# Changing a Nanobody Against a Streptomyces Nucleic Acid-Binding Protein

The target is a nucleic acid-binding protein from Streptomyces.

Target sequence: MATTYDFPSDLLAGQEELHQVRAELSALLKRLPWSVEPLDGFSDENGWRKVERPASPGWSADEQAEVEKLRRRERELAVFVSTHRYWSEITGPDQVTARSELKRAHEDPARKTPPGNT

Starting nanobody, numbered sequentially rather than by an antibody scheme: EVQLQASGGGLVQAGGSLRLSCAASGRTDDIFVMAWFRQAPGKEREFVTAILRLINFTSYTDSVKGRFTISRDNAKNTVYLEMNSLKPEDTAVYYCATSLTPSVSDYYRPGGLDYWGQGTQVTVSS

Computed backbone of the complex, before any changes:
């Protein structure tokens, strides 16, 4: 990283929250059945296609609501970060680098800013 | 549509304290930011403080940092501004403002806020 960008503190806080929501969503999805709807398992052993699928109990209403809540929050945070006015202050070639550096800002101890104000 | 009602202004001696309230009604679940601005006589409206809904973040203009505290009561859809150690230069009409749009929020400028309260007068005497 040849250039250090001075990210606004609200942008840093938003990116950190986005990382957290994505991790939470990923962990939740790994625990859930492969399909949202309940599905019987089947195998087509006598057909033209060999298709096997295990049964899935589907997702409960609470599980569906939790995933929907996290996806909505992820979308809102992603929009907040990607459309922040700071990007209008960065000229074209530097934007790719700056956006990439923001995504990794949580890995840099010198950049970590607690939630809250200055 | 959101409606904002600011209250709590008044006359106070220098060094005193006031607490302003901004109650929101309407589409309050969509609120992205609640901000306080102030306008002194003959001056442009200026940013004082903001609190964001989507992330746990507050911001203050330098002249009020350490003296003013913004806080939020989600159950009442109300934001408070506690003003301590008040100075004559804090005399202004205080406006609360909000935006429902996270994508273009420039909440440090009046043009970045979509909905405004009527304002409440704060007067600090010497």
């Amino acid at each position: 990283m040849a250039t250090t960008y001075d990210f606004p503190s609200d942008l840093l806080a938003g990116q950190e929250e986005l990382h957290q929501v994505r991790a939470e969503l990923s962990a939740l999805l790994k625990r859930l059945p492969w399909s949202v709807e309940p599905l019987d398992g089947f195998s087509d052993e006598n057909g033209w296609r060999k298709v096997e699928r295990p049964a899935s109990p589907g997702w409960s209403a609470d599980e569906q609501a939790e995933v929907e809540k996290l996806r909505r929050r992820e979308r809102e945070l992603a929009v907040f970060v990607s459309t922040h006015r700071y990007w209008s202050e960065i000229t074209g070639p530097d934007q790719v680098t700056a956006r990439s550096e923001l995504k990794r800002a949580h890995e840099d101890p010198a950049r970590k800013t607690p939630p809250g104000n200055t | 549509e959101v409606q904002l009602q600011a209250s709590g202004g008044g006359l106070v001696q220098a060094g005193g304290s006031l607490r302003l309230s901004c109650a929101a009604s309407g589409r309050t679940d969509d609120i992205f930011v609640m901000a306080w601005f102030r306008q002194a006589p003959g001056k442009e409206r200026e940013f004082v403080t903001a609190i964001l809904r989507l992330i746990n973040f507050t911001s203050y203009t330098d002249s009020v940092k350490g003296r003013f505290t913004i806080s939020r009561d989600n159950a009442k859809n109300t934001v408070y501004l506690e003003m301590n150690s008040l100075k004559p230069e804090d005399t202004a009409v205080y406006y609360c403002a909000t935006s429902l749009t996270p994508s273009v929020s420039d909440y440090y400028r009046p043009g970045g806020l979509d909905y405004w309260g009527q304002g409440t007068q704060v007067t600090v005497s010497s």

All structures and effects on binding described here come from computation, not from measurement.

## The CDR1 and CDR3 loops

What happens with F32W and D106W together? The binder's Phe32 rests against target Phe80, while its Asp106 lies along target Arg85 and forms a salt bridge with it.

Prediction: The mutant ranks far lower than the start, which remains the working design. It cannot be placed on the target with confidence. Tryptophan may be too bulky at either site, and it cannot replace the salt bridge, but the two changes' effects cannot be separated.

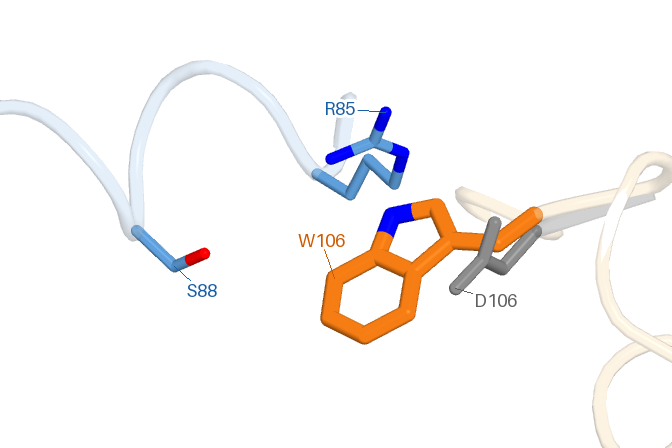
D106W overlaid on the earlier pose, with the old side chain in gray, the new one in orange, and target Arg85 and Ser88 in blue. Each close-up shows one of several predicted models, with close polar atoms joined by dashes; the text follows the consensus of the predictions, so the two can differ.

What does T101D do? The binder's Thr101, in CDR3, has no lasting contact with the target.

Prediction: Predicted binding is improved, and this becomes the working design. Asp101 makes no steady contact either, but binder Pro102 now meets target Val79, and binder Tyr108 gains a hydrogen bond to target Arg85. The benefit is probably indirect, perhaps through the way the loop sits.

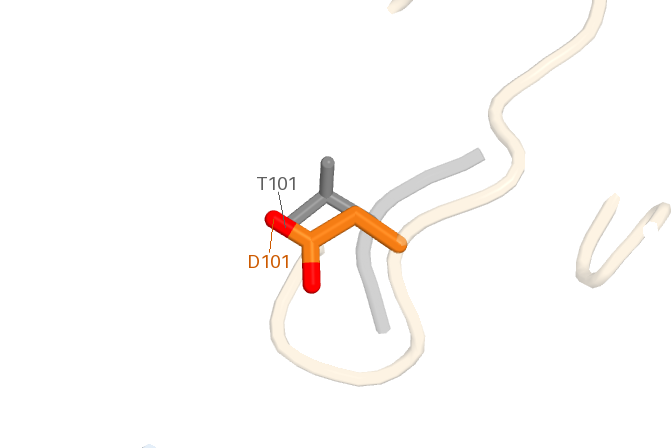
T101D, with no target residue near enough to be drawn.

How do Y107N and Y108D fare? In CDR3, binder Tyr107 hydrogen-bonds to target Asp10, and binder Tyr108 both leans on target Arg85 and hydrogen-bonds to it.

Prediction: The calculation strongly disfavors the pair, which is dropped. No reliable arrangement emerges. Although the replacements are polar, and aspartate could in principle pair with arginine, they probably lack the reach and broad surface of tyrosine.

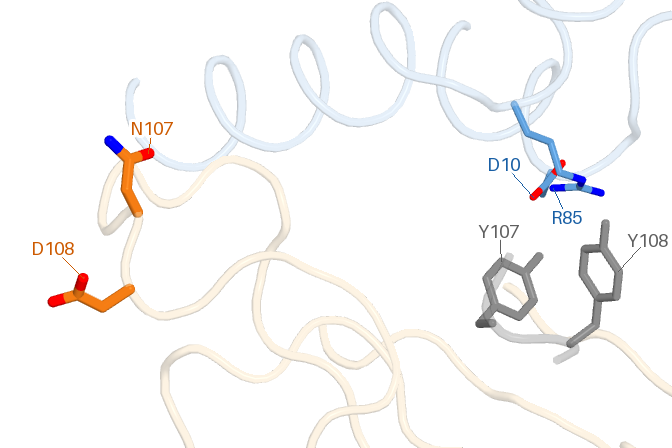
Y107N and Y108D overlaid on the earlier pose, with target Asp10 and Arg85.

## CDR2 and the target's helices

What follows from L54N with N56L? Binder Leu54 touches target Glu76 and Leu77 and has a backbone hydrogen bond to target Arg73. Binder Asn56 has no steady partner at this stage.

Prediction: This mutant is predicted to bind much worse and is set aside. Its position on the target is uncertain. A polar amide plausibly suits target Leu77 less well than leucine does, though the change at 56 may also contribute.

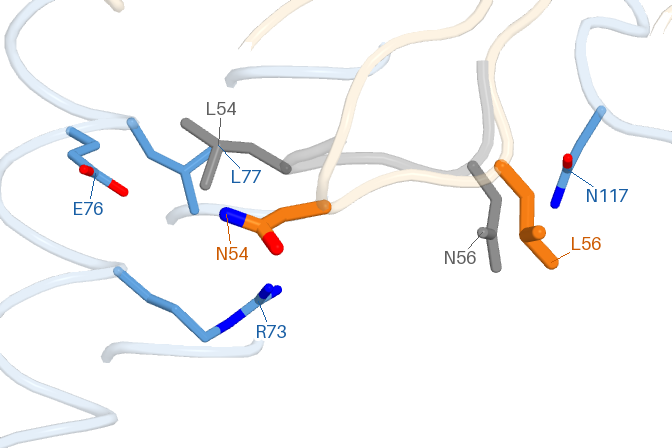
L54N and N56L overlaid on the earlier pose, with target Arg73, Glu76, Leu77 and Asn117.

What about I55L with R109K? Binder Ile55 sits against target Ala13, Gly14 and Glu17, whereas binder Arg109, in CDR3, makes no steady contact.

Prediction: The mutant ranks higher, and both changes are carried forward. Leu55 touches target Glu17 and makes a backbone hydrogen bond to it, while Lys109 finds no lasting partner. A backbone hydrogen bond to target Arg73 passes from binder Leu54 to binder Arg53, whose positive charge now lies near target Arg73 instead of Arg72. Target Glu76 loses contact with binder Leu54 and gains it with binder Phe32. Leucine's different branching may let CDR2 resettle, but neither change is tested alone.

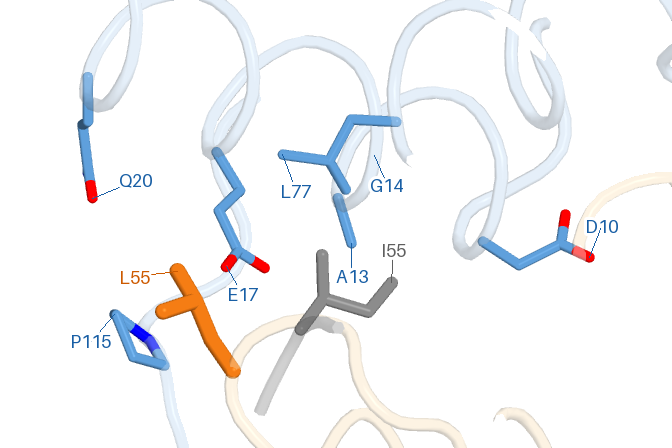
I55L among target residues including Ala13, Gly14, Glu17 and Leu77.

What is the effect of R53P? Besides its backbone hydrogen bond to the like-charged target Arg73, binder Arg53 forms a salt bridge with target Glu76.

Prediction: Predicted binding is sharply reduced, so the working design stands. The mutant settles into no trustworthy position. Proline removes the charge and restricts the backbone, which the loop may tolerate poorly in this particular sequence.

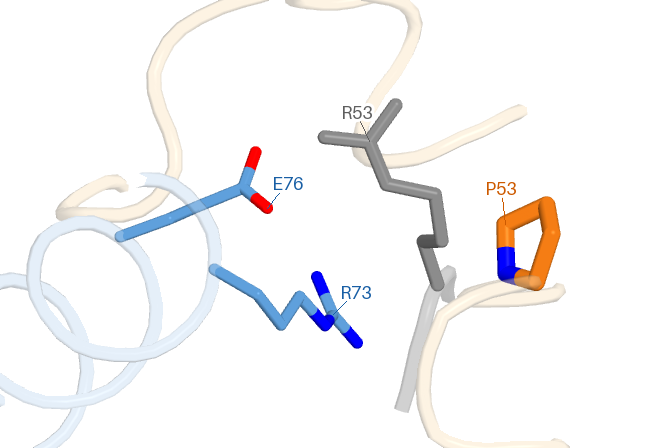
R53P overlaid on the earlier pose, with target Arg73 and Glu76.

What if R53P comes with S99T? Binder Arg53 again starts out engaged with target Arg73 and Glu76, and binder Ser99, in CDR3, has no steady target contact.

Prediction: The pair is favored by the calculation and joins the working design. Neither new residue holds a contact with the target. Binder Leu54 now rests on target Arg73 and Glu76 and leaves Gly14 and Phe80; binder Leu55 picks up target Gly14; and binder Phe32 loses target Glu76. Only S99T distinguishes this mutant from the previous one, so threonine makes the difference when Pro53 is present. The contacts do not explain how, though an effect on loop shape is possible.

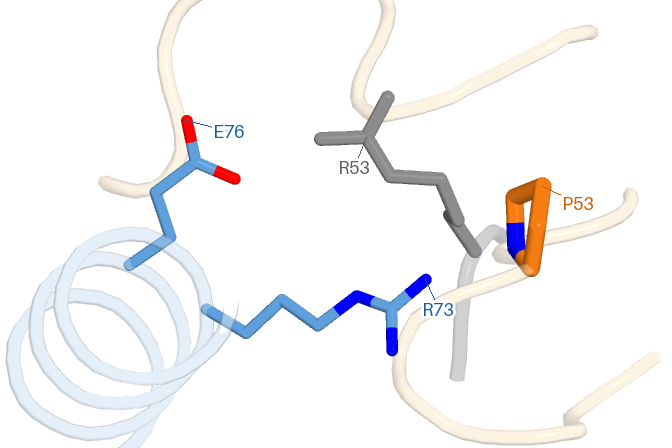
R53P in the double mutant, with target Arg73 and Glu76.

## Around target Phe80

How does F32Y compare? The ring of binder Phe32, in CDR1, lies against target Phe80.

Prediction: It ranks far lower, and Phe32 stays. No dependable complex is found. Since the only addition is a hydroxyl, the site may lack either room for it or a hydrogen-bonding partner.

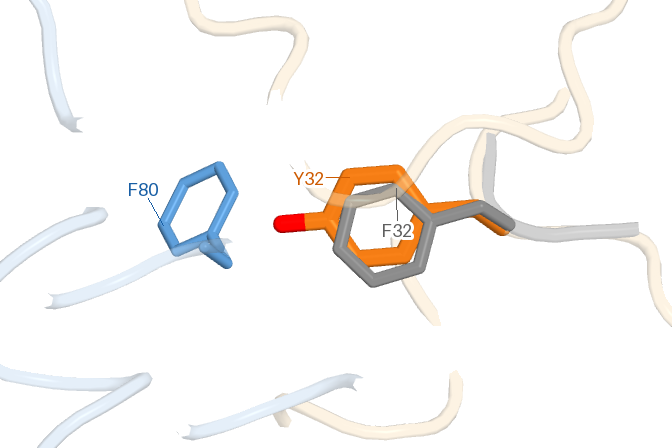
F32Y overlaid on the earlier pose, with target Phe80.

What does L52R do? Binder Leu52, in CDR2, also touches target Phe80.

Prediction: The mutant is predicted to bind far worse and is not kept. Its placement is unresolved. A long, charged side chain is probably a poor match for this nonpolar contact.

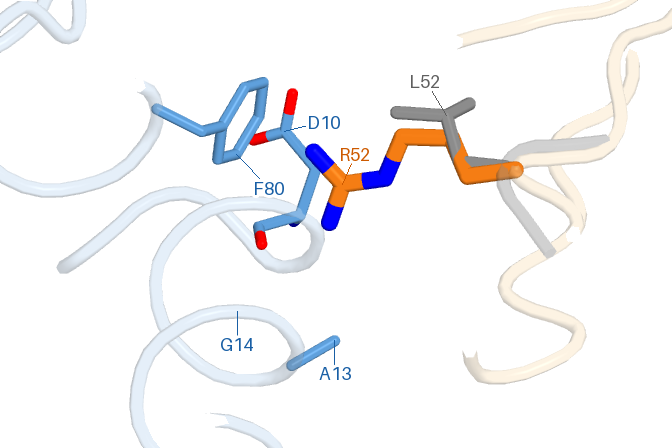
L52R overlaid on the earlier pose, with target Asp10, Ala13, Gly14 and Phe80.

And L52V with N56F? Binder Leu52 meets target Phe80, and binder Asn56 by now hydrogen-bonds to target Glu17.

Prediction: Predicted binding is greatly reduced, and both changes are discarded. There is no reliable structure to inspect. Valine may fall short of the target's ring, and phenylalanine has no side-chain hydrogen-bond donor; either could account for the loss.

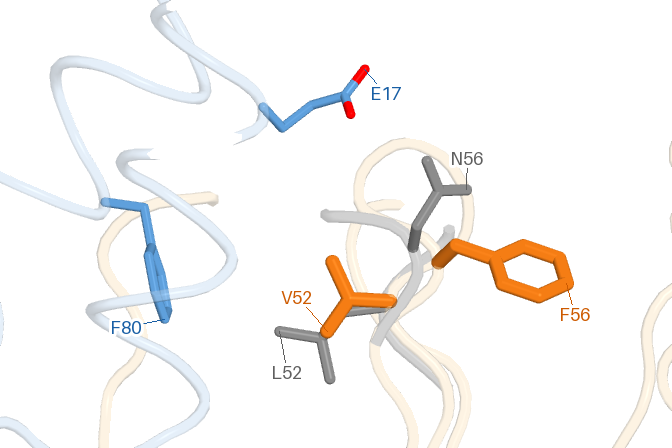
N56F and L52V overlaid on the earlier pose, with target Glu17 and Phe80.

Where do L52I and F57Y lead? In CDR2, Leu52 contacts target Phe80, while binder Phe57 covers target Ser9, Asp10 and Ala13.

Prediction: This pair is heavily disfavored by the calculation, leaving the working design as it is. No convincing fit appears. Isoleucine branches nearer the backbone and tyrosine adds a polar tip, so one or both may disturb close packing.

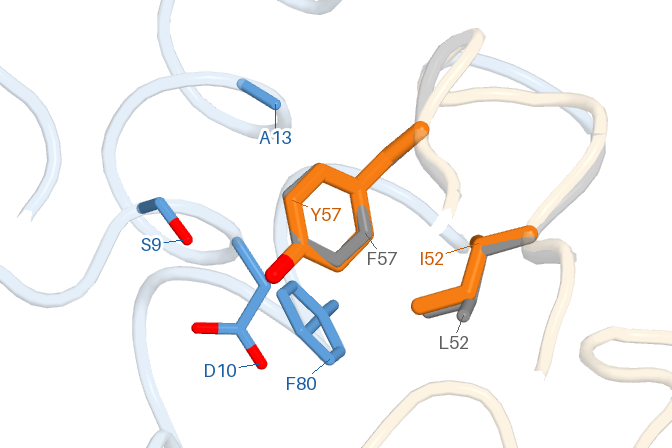
F57Y and L52I overlaid on the earlier pose, with target Ser9, Asp10, Ala13 and Phe80.

What comes of L55R? Binder Leu55 now nestles against target Gly14, Leu77 and Phe80.

Prediction: The mutant ranks much lower, so Leu55 is retained. The calculation cannot position it confidently. Arginine would probably bury a charge in a nonpolar patch between helices, a cost that nearby target Glu17 apparently does not offset.

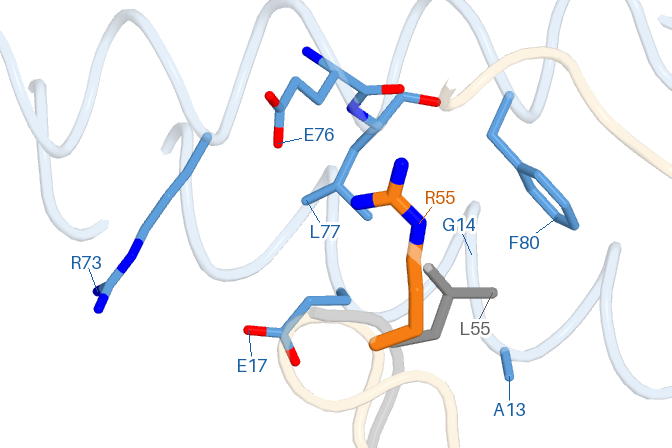
L55R overlaid on the earlier pose, with target residues including Gly14, Glu17, Leu77 and Phe80.

## CDR3 beside target Val79 and Phe80

How do V104A and G112A fare? Both lie in the binder's CDR3, where Val104 only grazes target Phe80 and Gly112 has no steady contact.

Prediction: The mutant is predicted to bind better and becomes the working design. Neither alanine has a lasting target partner, so contacts do not explain the gain. Trimming valine might ease crowding, or replacing glycine might stiffen the loop.

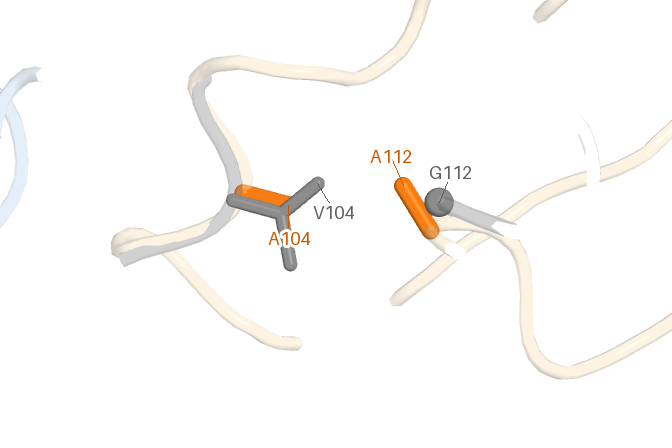
V104A and G112A, with no target residue near enough to be drawn.

What happens when L52V is paired with P102S? Binder Leu52 lies against target Phe80, and binder Pro102 against target Glu76 and Val79.

Prediction: The calculation strongly disfavors this mutant, and it is dropped. Its contacts cannot be assigned reliably. Serine may loosen CDR3 and give up nonpolar surface, but L52V also appears in an earlier low-ranking pair and could be responsible alone.

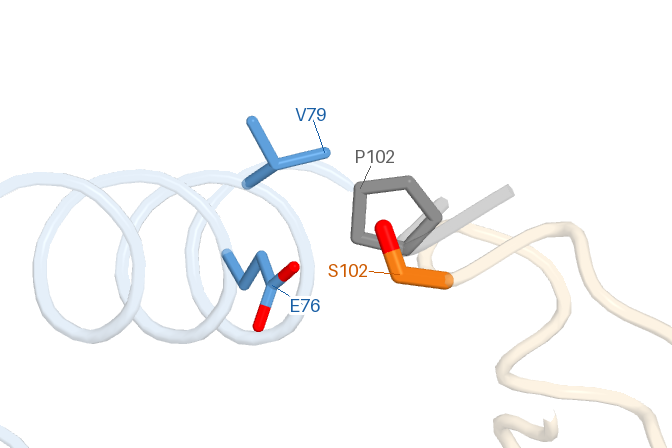
P102S with target Glu76 and Val79.

What about L55R with P102A? Binder Leu55 touches target Gly14, Leu77 and Phe80, and binder Pro102 touches target Glu76 and Val79.

Prediction: Predicted binding is greatly reduced, and neither change is adopted. No credible binding position results. L55R alone already ranks far lower, so this says little about alanine at 102.

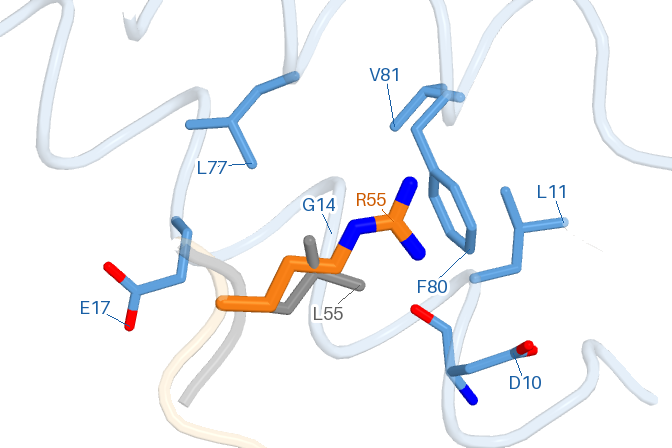
L55R overlaid on the earlier pose, with target residues including Gly14, Leu77, Phe80 and Val81.

## The whole interface

The best design carries R53P, I55L, S99T, T101D, V104A, R109K and G112A. It ranks far higher than the start, and its interface is predicted with moderate confidence.

Final sequence: EVQLQASGGGLVQAGGSLRLSCAASGRTDDIFVMAWFRQAPGKEREFVTAILPLLNFTSYTDSVKGRFTISRDNAKNTVYLEMNSLKPEDTAVYYCATTLDPSASDYYKPGALDYWGQGTQVTVSS

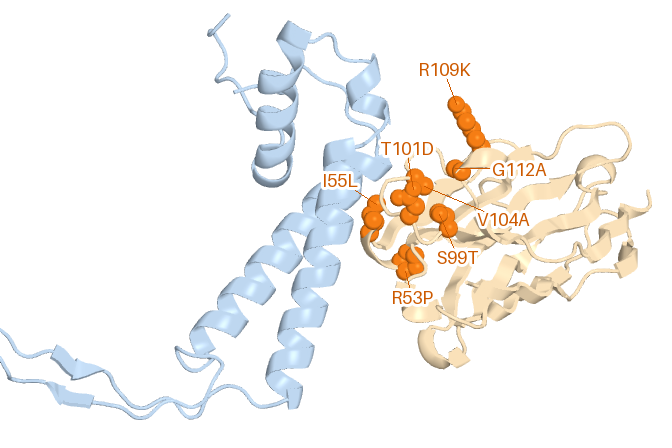
The final complex, with the target in pale blue, the binder in pale orange, and side chains that differ from the start as orange spheres.

The predictions favor a closely fitted nonpolar cluster around target Phe80, formed by binder Phe32, Leu52 and Leu55. Flanking it, binder Leu54 meets target Arg73, Glu76 and Leu77; binder Phe57 covers target Ser9, Asp10 and Ala13; and binder Pro102 meets target Glu76 and Val79.

Around these, the favored design uses side chains that can hydrogen-bond: binder Asn56 to target Glu17, binder Tyr107 to target Asp10, and binder Tyr108 to target Arg85. Binder Ser105, never varied, touches target Phe80 and His84 and bonds to the backbone of Arg85.

The clearest things to avoid in the binder are arginine at 52 or 55 and tyrosine at 32. Tryptophan at 32, valine or isoleucine at 52, nonpolar residues at 56 and short replacements for the two tyrosines are also disfavored, though only tested alongside other changes. The predictions favor keeping the chemistry of the main contacts while adjusting loop residues that touch the target little or not at all, and judging those changes in combination, as Pro53 with Thr99 shows.